# Notebook: a nanobody CDR3 against a cyanobacterial calcium-binding protein

The target is a calcium-binding protein from Cyanophyceae, and the sequence shown may be only one domain of it. The binder is a nanobody, a single antibody domain that reaches this site mostly through its third hypervariable loop, CDR3. The chemical problem is a mixed surface: exposed strand backbone that can pair with a loop, greasy isoleucine, leucine, valine and phenylalanine side chains, and several acidic residues among them. A good loop has to satisfy all three at once.

Structures and binding effects alike are computed here, not measured, and whether any of these designs really binds is unknown.

Target sequence: MGEDRITDFDIERDIILINRTTFTAIDSGDSFENVFATVTSNNDAATEDAVIVYNTDNGNLFYNQNGSDAGLGSGGVFVTLDNAPVVDADNFSFVG

Starting nanobody: QVQLVESGGGLVQAGGSLRLSCAASGRTDLIYLMGWFRQAPGKERDIVAAINTGDGSTYYADSVKGRFTISRDNAKNTVYLQMNSLKPEDTAVYYCNAKLFGEASNITIISWGQGTQVTVSS

A model of the two together, with the target as the first chain:
């Protein structure tokens, strides 16, 4: 899985579409609050239980295939929001 | 990634016509689909029409087929919605959107415009 960079993400207008056929650790019944967490360092992302982890200091989005297990499995940074915006559920849509 | 600016909304009598425009700027090279959606008071935002920026194929909701036409000016990165034979039930805020691939193709980005009001009086 390569990494995308978004330099000018607009929290009022932009939505990240995440396809569960690629991000298979996300179950169709999970709420955003169950799959998403924030951290302030990349190291802390490795200890988060959430499937999607956002580093609010640098804008990195991590995919955590291991869930509650240590580390990130085969996942990692899949997109960086260079302007490190404050994002919430309205900025994501899960499909597939 | 992209900015979308709608124009052309307004007040029109039933049976009349309006043409909406949506001008795209920014990373328009990544756009693969542009479309029009509408939201009436108290209702969900529904698709109206869409156009593929590659092959030009189009989609229309059943409620607008034969009355509305979506088209694109490739040189200006602008999509249009020609709305003919307007009815009061077409009254809504009309939103333009675009779908873009990220350069690494991990994700899709959806970008929305602010919307333009269309009001059809009887």

Residues are numbered sequentially along each chain, not by an antibody scheme. In the starting model, the backbones of the binder's Thr108, Ile110 and Trp112 pair with the target's Leu17, Ile15 and Arg13. Between them, Ile109 packs against Ile6, Asp14 and Ile16, while Ser111 hydrogen-bonds to Asp14. Earlier in the loop, residues 103 to 106 gather around the target's Gly2, Glu3 and Asp4. This is the first working design.

## Valine in place of Ser111

Binding affinity following valine in place of Ser111, near the end of CDR3, is predicted to turn out lower. In the working design Ser111 hydrogen-bonds to the target's Asp14; Val111 only grazes Asp14 and Arg13. The likely reason is that valine's hydrocarbon side chain cannot hydrogen-bond to the acid. New contacts from Ala104 and Ser105 to Gly2 and Asp4 do not make up the difference. Ser111 stays.

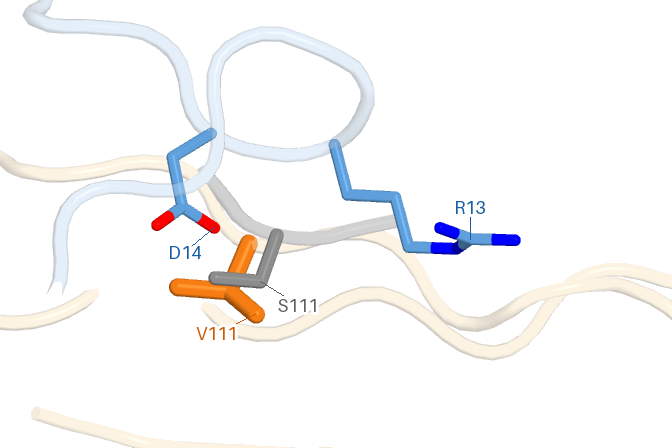
Valine in place of Ser111, with the old side chain gray, the new one orange and the target's Arg13 and Asp14 blue. The close-ups each come from a single predicted structure, whose polar contacts are dashed; the discussion ignores those that don't recur across predictions.

## Aspartate in place of Glu103, glycine in place of Ser111

Together, aspartate in place of Glu103 and glycine in place of Ser111 seem to diminish predicted affinity severely. Glu103 starts with a backbone hydrogen bond to the target's Asp4, and Ser111 with its bond to Asp14. The model finds no reliable placement for this mutant, so its new contacts cannot be read. Glycine has no side chain to offer Asp14, which may contribute, but the pair cannot be separated. Neither replacement is kept.

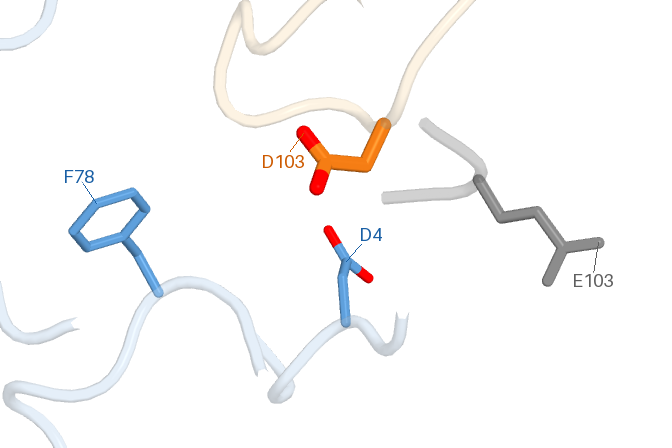
Aspartate in place of Glu103, near the target's Asp4 and Phe78.

## Tryptophan in place of Ser111

According to the structural model, tryptophan in place of Ser111 greatly decreases predicted binding to the target. The small serine that hydrogen-bonds to Asp14 gives way to a large aromatic side chain, and the mutant has no trustworthy bound arrangement. Bulk is the probable difficulty at a position where the working design has a small residue. Ser111 remains in place.

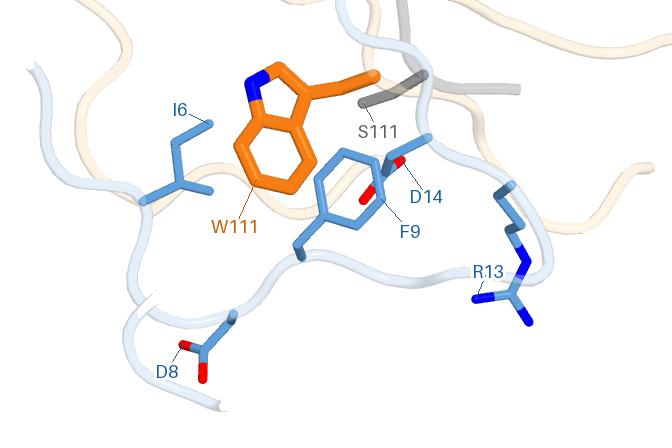
Tryptophan in place of Ser111, with the target's Ile6, Asp8, Phe9, Arg13 and Asp14.

## Proline in place of Glu103, glycine in place of Ile110

Binding affinity following proline in place of Glu103 and glycine in place of Ile110 is predicted to turn out far lower. Before the change, Glu103 makes a backbone hydrogen bond to Asp4, while Ile110 pairs with the backbone of Ile15 and packs on Leu17. Afterwards no dependable pose emerges. Proline stiffens a backbone and glycine loosens it, so the loop may lose its shape, though the two effects cannot be told apart. The working design is unchanged.

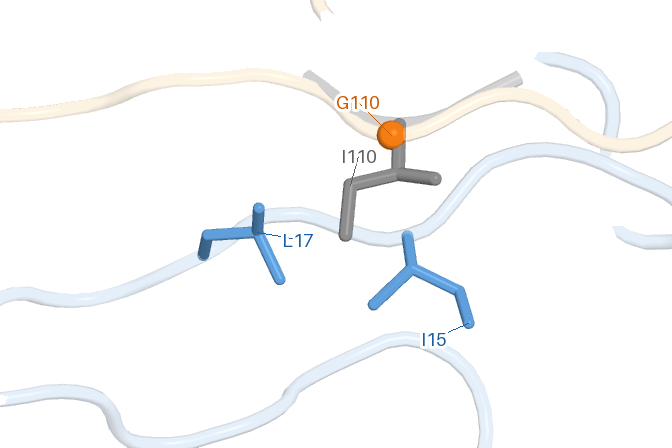
Glycine in place of Ile110, beside the target's Ile15 and Leu17.

## Tyrosine in place of Gly102

Tyrosine in place of Gly102, at the start of the contacting stretch of CDR3, seems to enhance predicted affinity. Gly102 hardly meets the target's Asp4, whereas Tyr102 packs on both Asp4 and Ile6. A broad aromatic ring probably supplies contact surface that glycine lacks.

The neighbours resettle too. Ala104 now pairs with the backbone of Gly2, and Ser105 hydrogen-bonds to Asp4 through both backbone and side chain. In exchange, Glu103 loses its bond to Asp4, Ala104 its packing there, and Asn106 its bond to the backbone of Gly2. Tyr102 is carried forward into the working design.

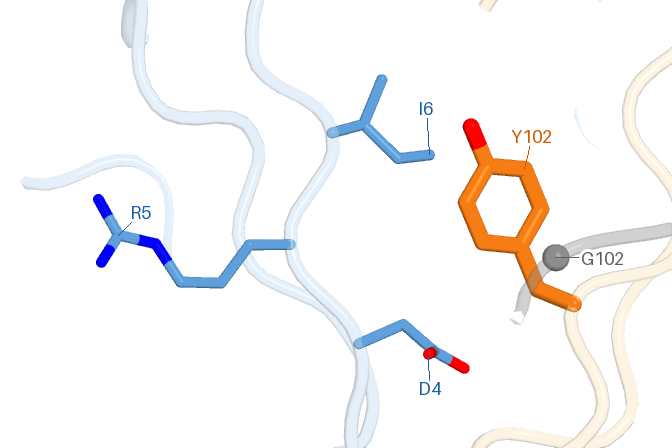
Tyrosine in place of Gly102, with the target's Asp4, Arg5 and Ile6.

## Asparagine in place of Tyr102, valine in place of Ile107

According to the structural model, asparagine in place of Tyr102 together with valine in place of Ile107 greatly decreases predicted binding to the target. Tyr102 has been packing on Asp4 and Ile6, and Ile107 on the target's Phe23, Phe78 and Val79. The mutant yields no credible pose. Both replacements shrink a side chain that packs on the target, which plausibly weakens the interface, but this pair does not show which matters more. Tyr102 and Ile107 stay.

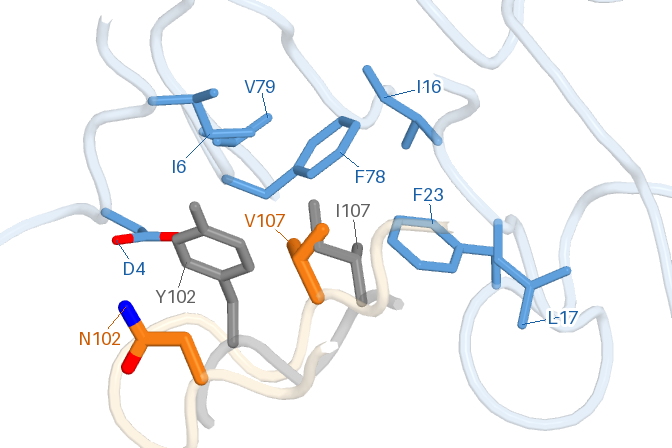
Asparagine in place of Tyr102 and valine in place of Ile107, near the target's Asp4, Ile6, Phe23, Phe78 and Val79.

## Phenylalanine in place of Ile110, tyrosine in place of Ser111

Binding affinity following phenylalanine in place of Ile110 and tyrosine in place of Ser111 is predicted to turn out far lower. Ile110 pairs with Ile15 and packs on Leu17; Ser111 bonds to Asp14. With two bulky aromatics side by side, the model cannot place the binder with confidence. Crowding is a reasonable guess, shared between the two. Neither is adopted.

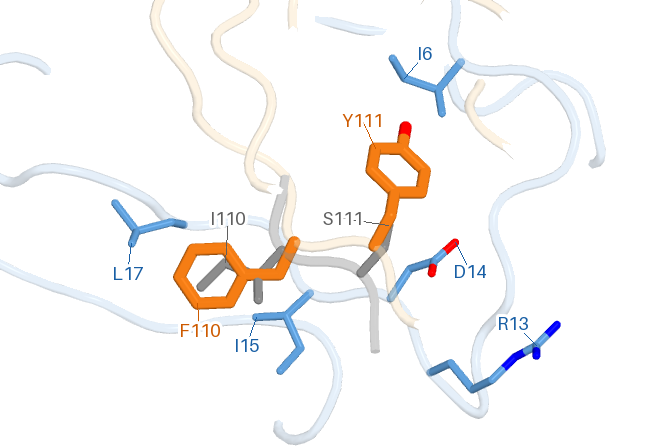
Phenylalanine in place of Ile110 and tyrosine in place of Ser111, with the target's Ile6, Arg13, Asp14, Ile15 and Leu17.

## Asparagine in place of Ser105

Asparagine in place of Ser105, in the middle of CDR3, seems to diminish predicted affinity. The side chain of Ser105 hydrogen-bonds to Asp4; that of Asn105 bonds instead to the backbones of Gly2 and Phe78. The backbone bond to Asp4 survives. Nearby, Ala104 loses its pairing with Gly2, and Asn106 its contacts with Thr22. The larger asparagine probably gains its new bonds at its neighbours' expense. Ser105 is retained.

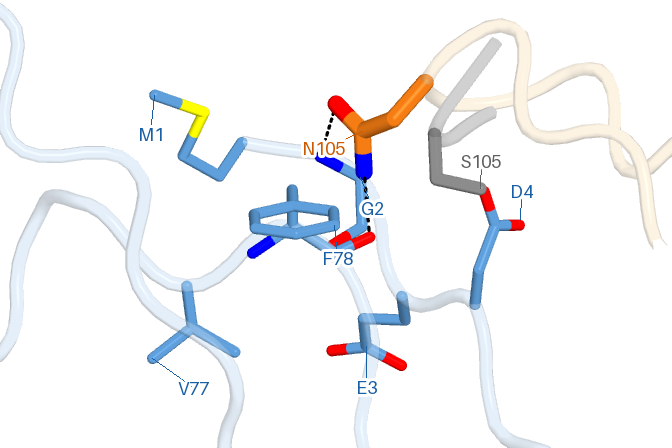
Asparagine in place of Ser105, near the target's Gly2, Glu3, Asp4 and Phe78.

## Phenylalanine in place of Tyr102

According to the structural model, phenylalanine in place of Tyr102 leaves predicted binding to the target about the same. Both side chains pack on Asp4 and Ile6. The two differ only by a hydroxyl group, so the ring appears to do most of the work here. With no gain to keep, the working design retains Tyr102.

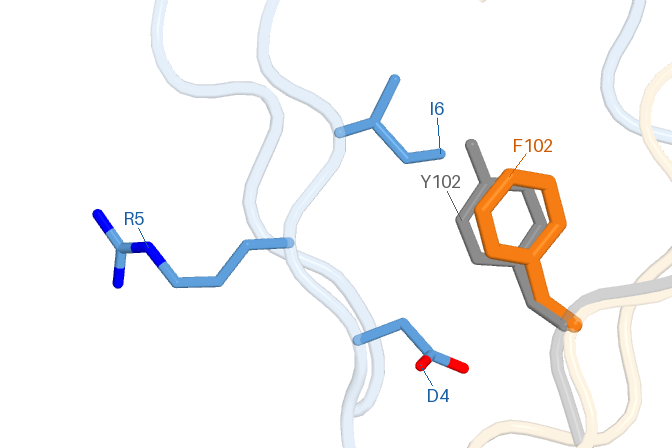
Phenylalanine in place of Tyr102, with the target's Asp4, Arg5 and Ile6.

## Phenylalanine in place of Ile109, serine in place of Ile110

Binding affinity following phenylalanine in place of Ile109 and serine in place of Ile110 is predicted to turn out lower. Ile109 packs on Ile6, Asp14 and Ile16; Phe109 keeps the first two but trades Ile16 for Phe9. Ser110 keeps both the pairing with Ile15 and the contact with Leu17. Lys99 and Ile107 even gain contacts, with Leu17 and Ile16, so the contact list does not explain the loss. Both isoleucines stay.

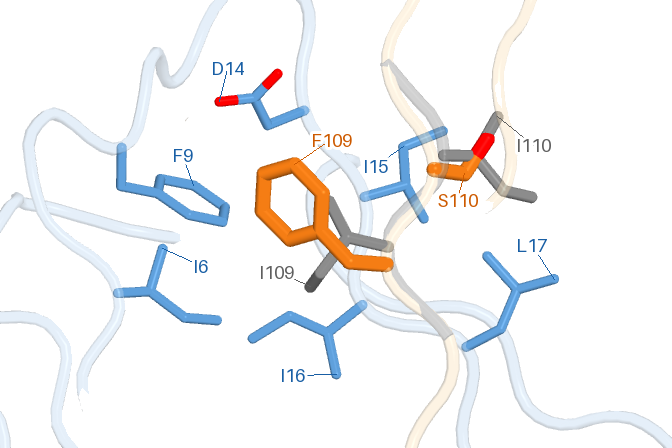
Phenylalanine in place of Ile109 and serine in place of Ile110, near the target's Ile6, Phe9, Asp14, Ile16 and Leu17.

## Tryptophan in place of Ser111, now alongside Tyr102

Tryptophan in place of Ser111, retried in a working design that contains Tyr102, seems to diminish predicted affinity severely. Ser111 again starts with its hydrogen bond to Asp14, and again the mutant has no convincing pose. Tyr102 does not rescue the replacement, which fits the idea that tryptophan is too large here. Ser111 is kept.

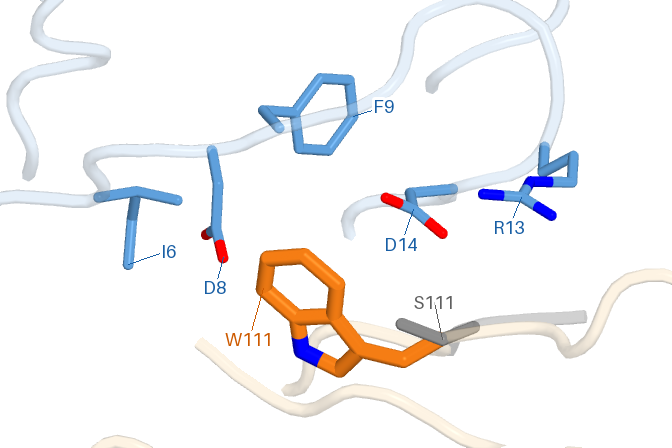
Tryptophan in place of Ser111 in the Tyr102 background, with the target's Ile6, Asp8, Phe9, Arg13 and Asp14.

## Valine in place of Ile107, glutamate in place of Ile110

According to the structural model, valine in place of Ile107 and glutamate in place of Ile110 together leave predicted binding to the target about the same. Val107 keeps Phe78 but gives up Phe23 and Val79, as a smaller side chain might. Glu110 still pairs with Ile15 and packs on Leu17. Gln1, at the nanobody's first position, loses a backbone hydrogen bond to Asp8. The pair is tolerated, but not carried forward.

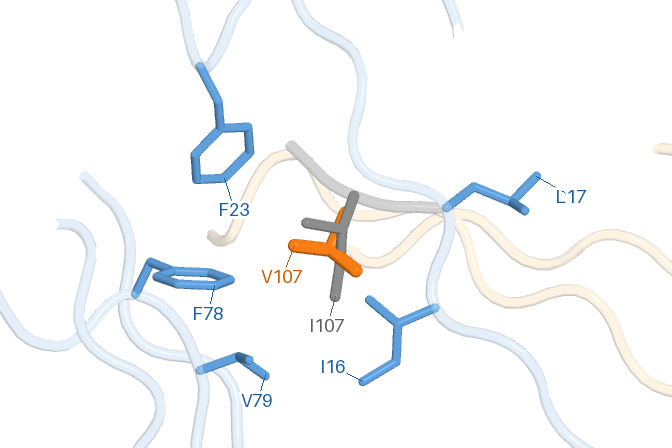
Valine in place of Ile107, near the target's Ile16, Phe23, Phe78 and Val79.

## Methionine in place of Ile109

Binding affinity following methionine in place of Ile109 is predicted to turn out about the same. Met109 holds on to Ile6 and Asp14 and exchanges Ile16 for Phe9, while Gln1 loses its backbone bond to Asp8. One flexible, nonpolar side chain replacing another probably preserves the greasy character of the contact. Ile109 stays in the working design.

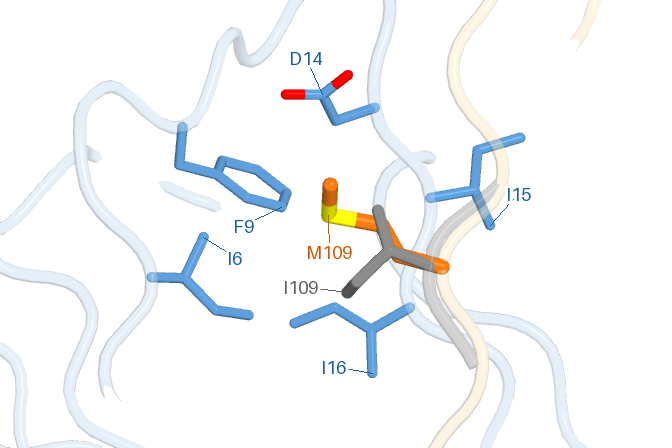
Methionine in place of Ile109, with the target's Ile6, Phe9, Asp14 and Ile16.

## Glutamate in place of Ser105, valine in place of Ile110

Glutamate in place of Ser105 and valine in place of Ile110 together seem to diminish predicted affinity. Ser105 starts with two hydrogen bonds to Asp4; Glu105 instead brings a negative charge close to that acid and packs on Val79. Repulsion is a likely cost, even though the binder's Arg27 gains a salt bridge with Asp4. Val110 keeps the contacts of Ile110, but contacts from Gln1, Ala104 and Asn106 are lost. Neither replacement enters the working design.

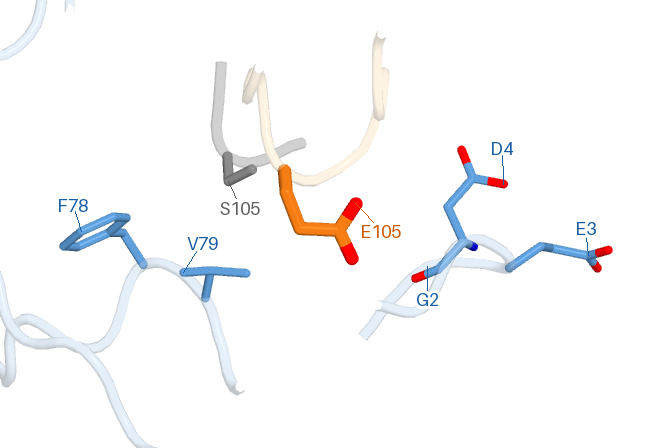
Glutamate in place of Ser105, near the target's Gly2, Glu3, Asp4, Phe78 and Val79.

## Arginine in place of Ala104, glycine in place of Asn106

According to the structural model, arginine in place of Ala104 and glycine in place of Asn106 together increase predicted binding to the target. Ala104 pairs with Gly2 and makes a backbone hydrogen bond to Asp4. Arg104 keeps the pairing, packs on Gly2 and reaches the backbone of Glu3 with its side chain, but gives up the bond to Asp4. Gly106 has no lasting contact, where Asn106 had bonded to and packed on Thr22.

A long, positively charged side chain plausibly suits this acidic corner, though the pair does not isolate its share. Both replacements join Tyr102 in the working design.

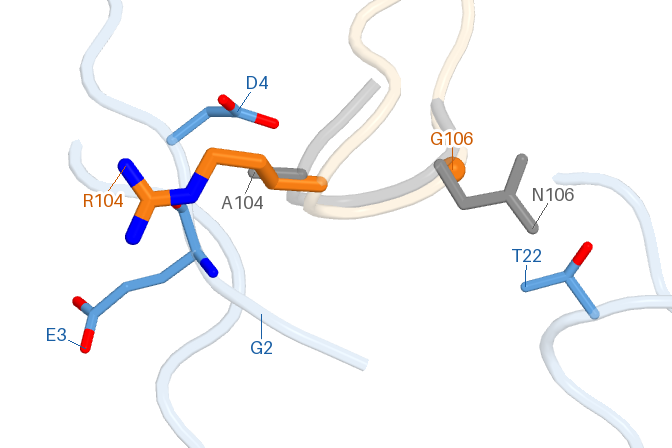
Arginine in place of Ala104 and glycine in place of Asn106, with the target's Gly2, Glu3, Asp4 and Thr22.

## Histidine in place of Tyr102, threonine in place of Ile110

Binding affinity following histidine in place of Tyr102 and threonine in place of Ile110 is predicted to turn out far lower. His102 still packs on Asp4 and Ile6. Thr110 still pairs with Ile15 but loses the packing of Ile110 on Leu17, and Gln1 loses contacts with Asp8. These changes look too modest to explain so large a drop. Tyr102 and Ile110 remain.

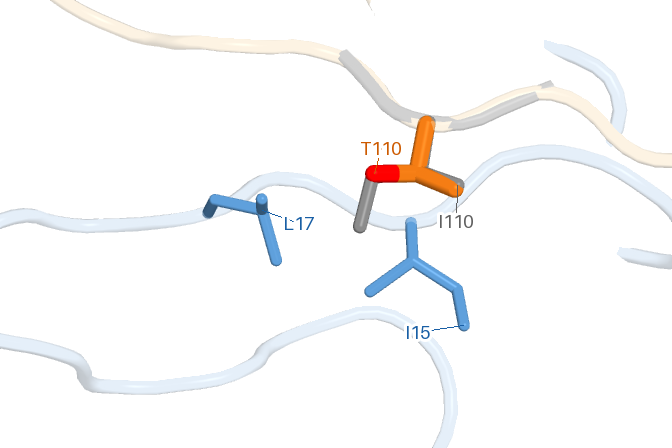
Threonine in place of Ile110, beside the target's Ile15 and Leu17.

## The final design

The best design overall carries tyrosine in place of Gly102, arginine in place of Ala104 and glycine in place of Asn106. Its affinity is predicted to be far higher than that of the starting nanobody, with moderate confidence in the modelled interface.

Final nanobody: QVQLVESGGGLVQAGGSLRLSCAASGRTDLIYLMGWFRQAPGKERDIVAAINTGDGSTYYADSVKGRFTISRDNAKNTVYLQMNSLKPEDTAVYYCNAKLFYERSGITIISWGQGTQVTVSS

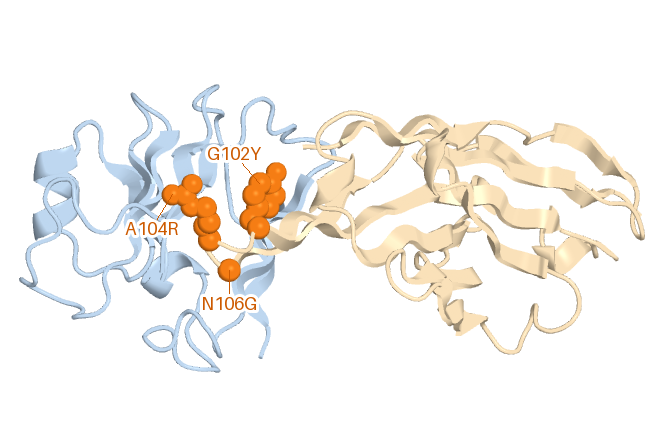
The whole final complex, with the target pale blue, the binder pale orange and the side chains that differ from the start shown as orange spheres.

## What this target wants from a binder

The predictions favor a CDR3 that pairs with the target's strand backbone through residues 108, 110 and 112 while its side chains meet the greasy and acidic patches between.

Position 102 favors a large aromatic side chain over Ile6 and Asp4: tyrosine improves on glycine, and phenylalanine does about as well. Asparagine and histidine appear only in pairs that fare far worse, so their own costs are unsettled.

Position 111 gives the most consistent lesson. Serine, small and able to hydrogen-bond to Asp14, is favored over valine and tryptophan, each tested alone; glycine and tyrosine also fail in pairs. Position 105 likewise favors serine beside Asp4. Asparagine alone is worse, and glutamate, in a pair, brings an unwelcome negative charge.

Position 109 wants a nonpolar side chain such as isoleucine or methionine. Position 107 packs against Phe23, Phe78 and Val79, and valine is tolerated there in one pair but not in another. At position 110 the backbone pairing with Ile15 persists in every mutant with a readable pose, and even glutamate is tolerated in one pair, so the side chain's role remains open.

Arginine at 104 with glycine at 106 is favored as a pair near Gly2 and Glu3; neither has been tested alone. The predictions advise against bulk at 111 and added negative charge near Asp4.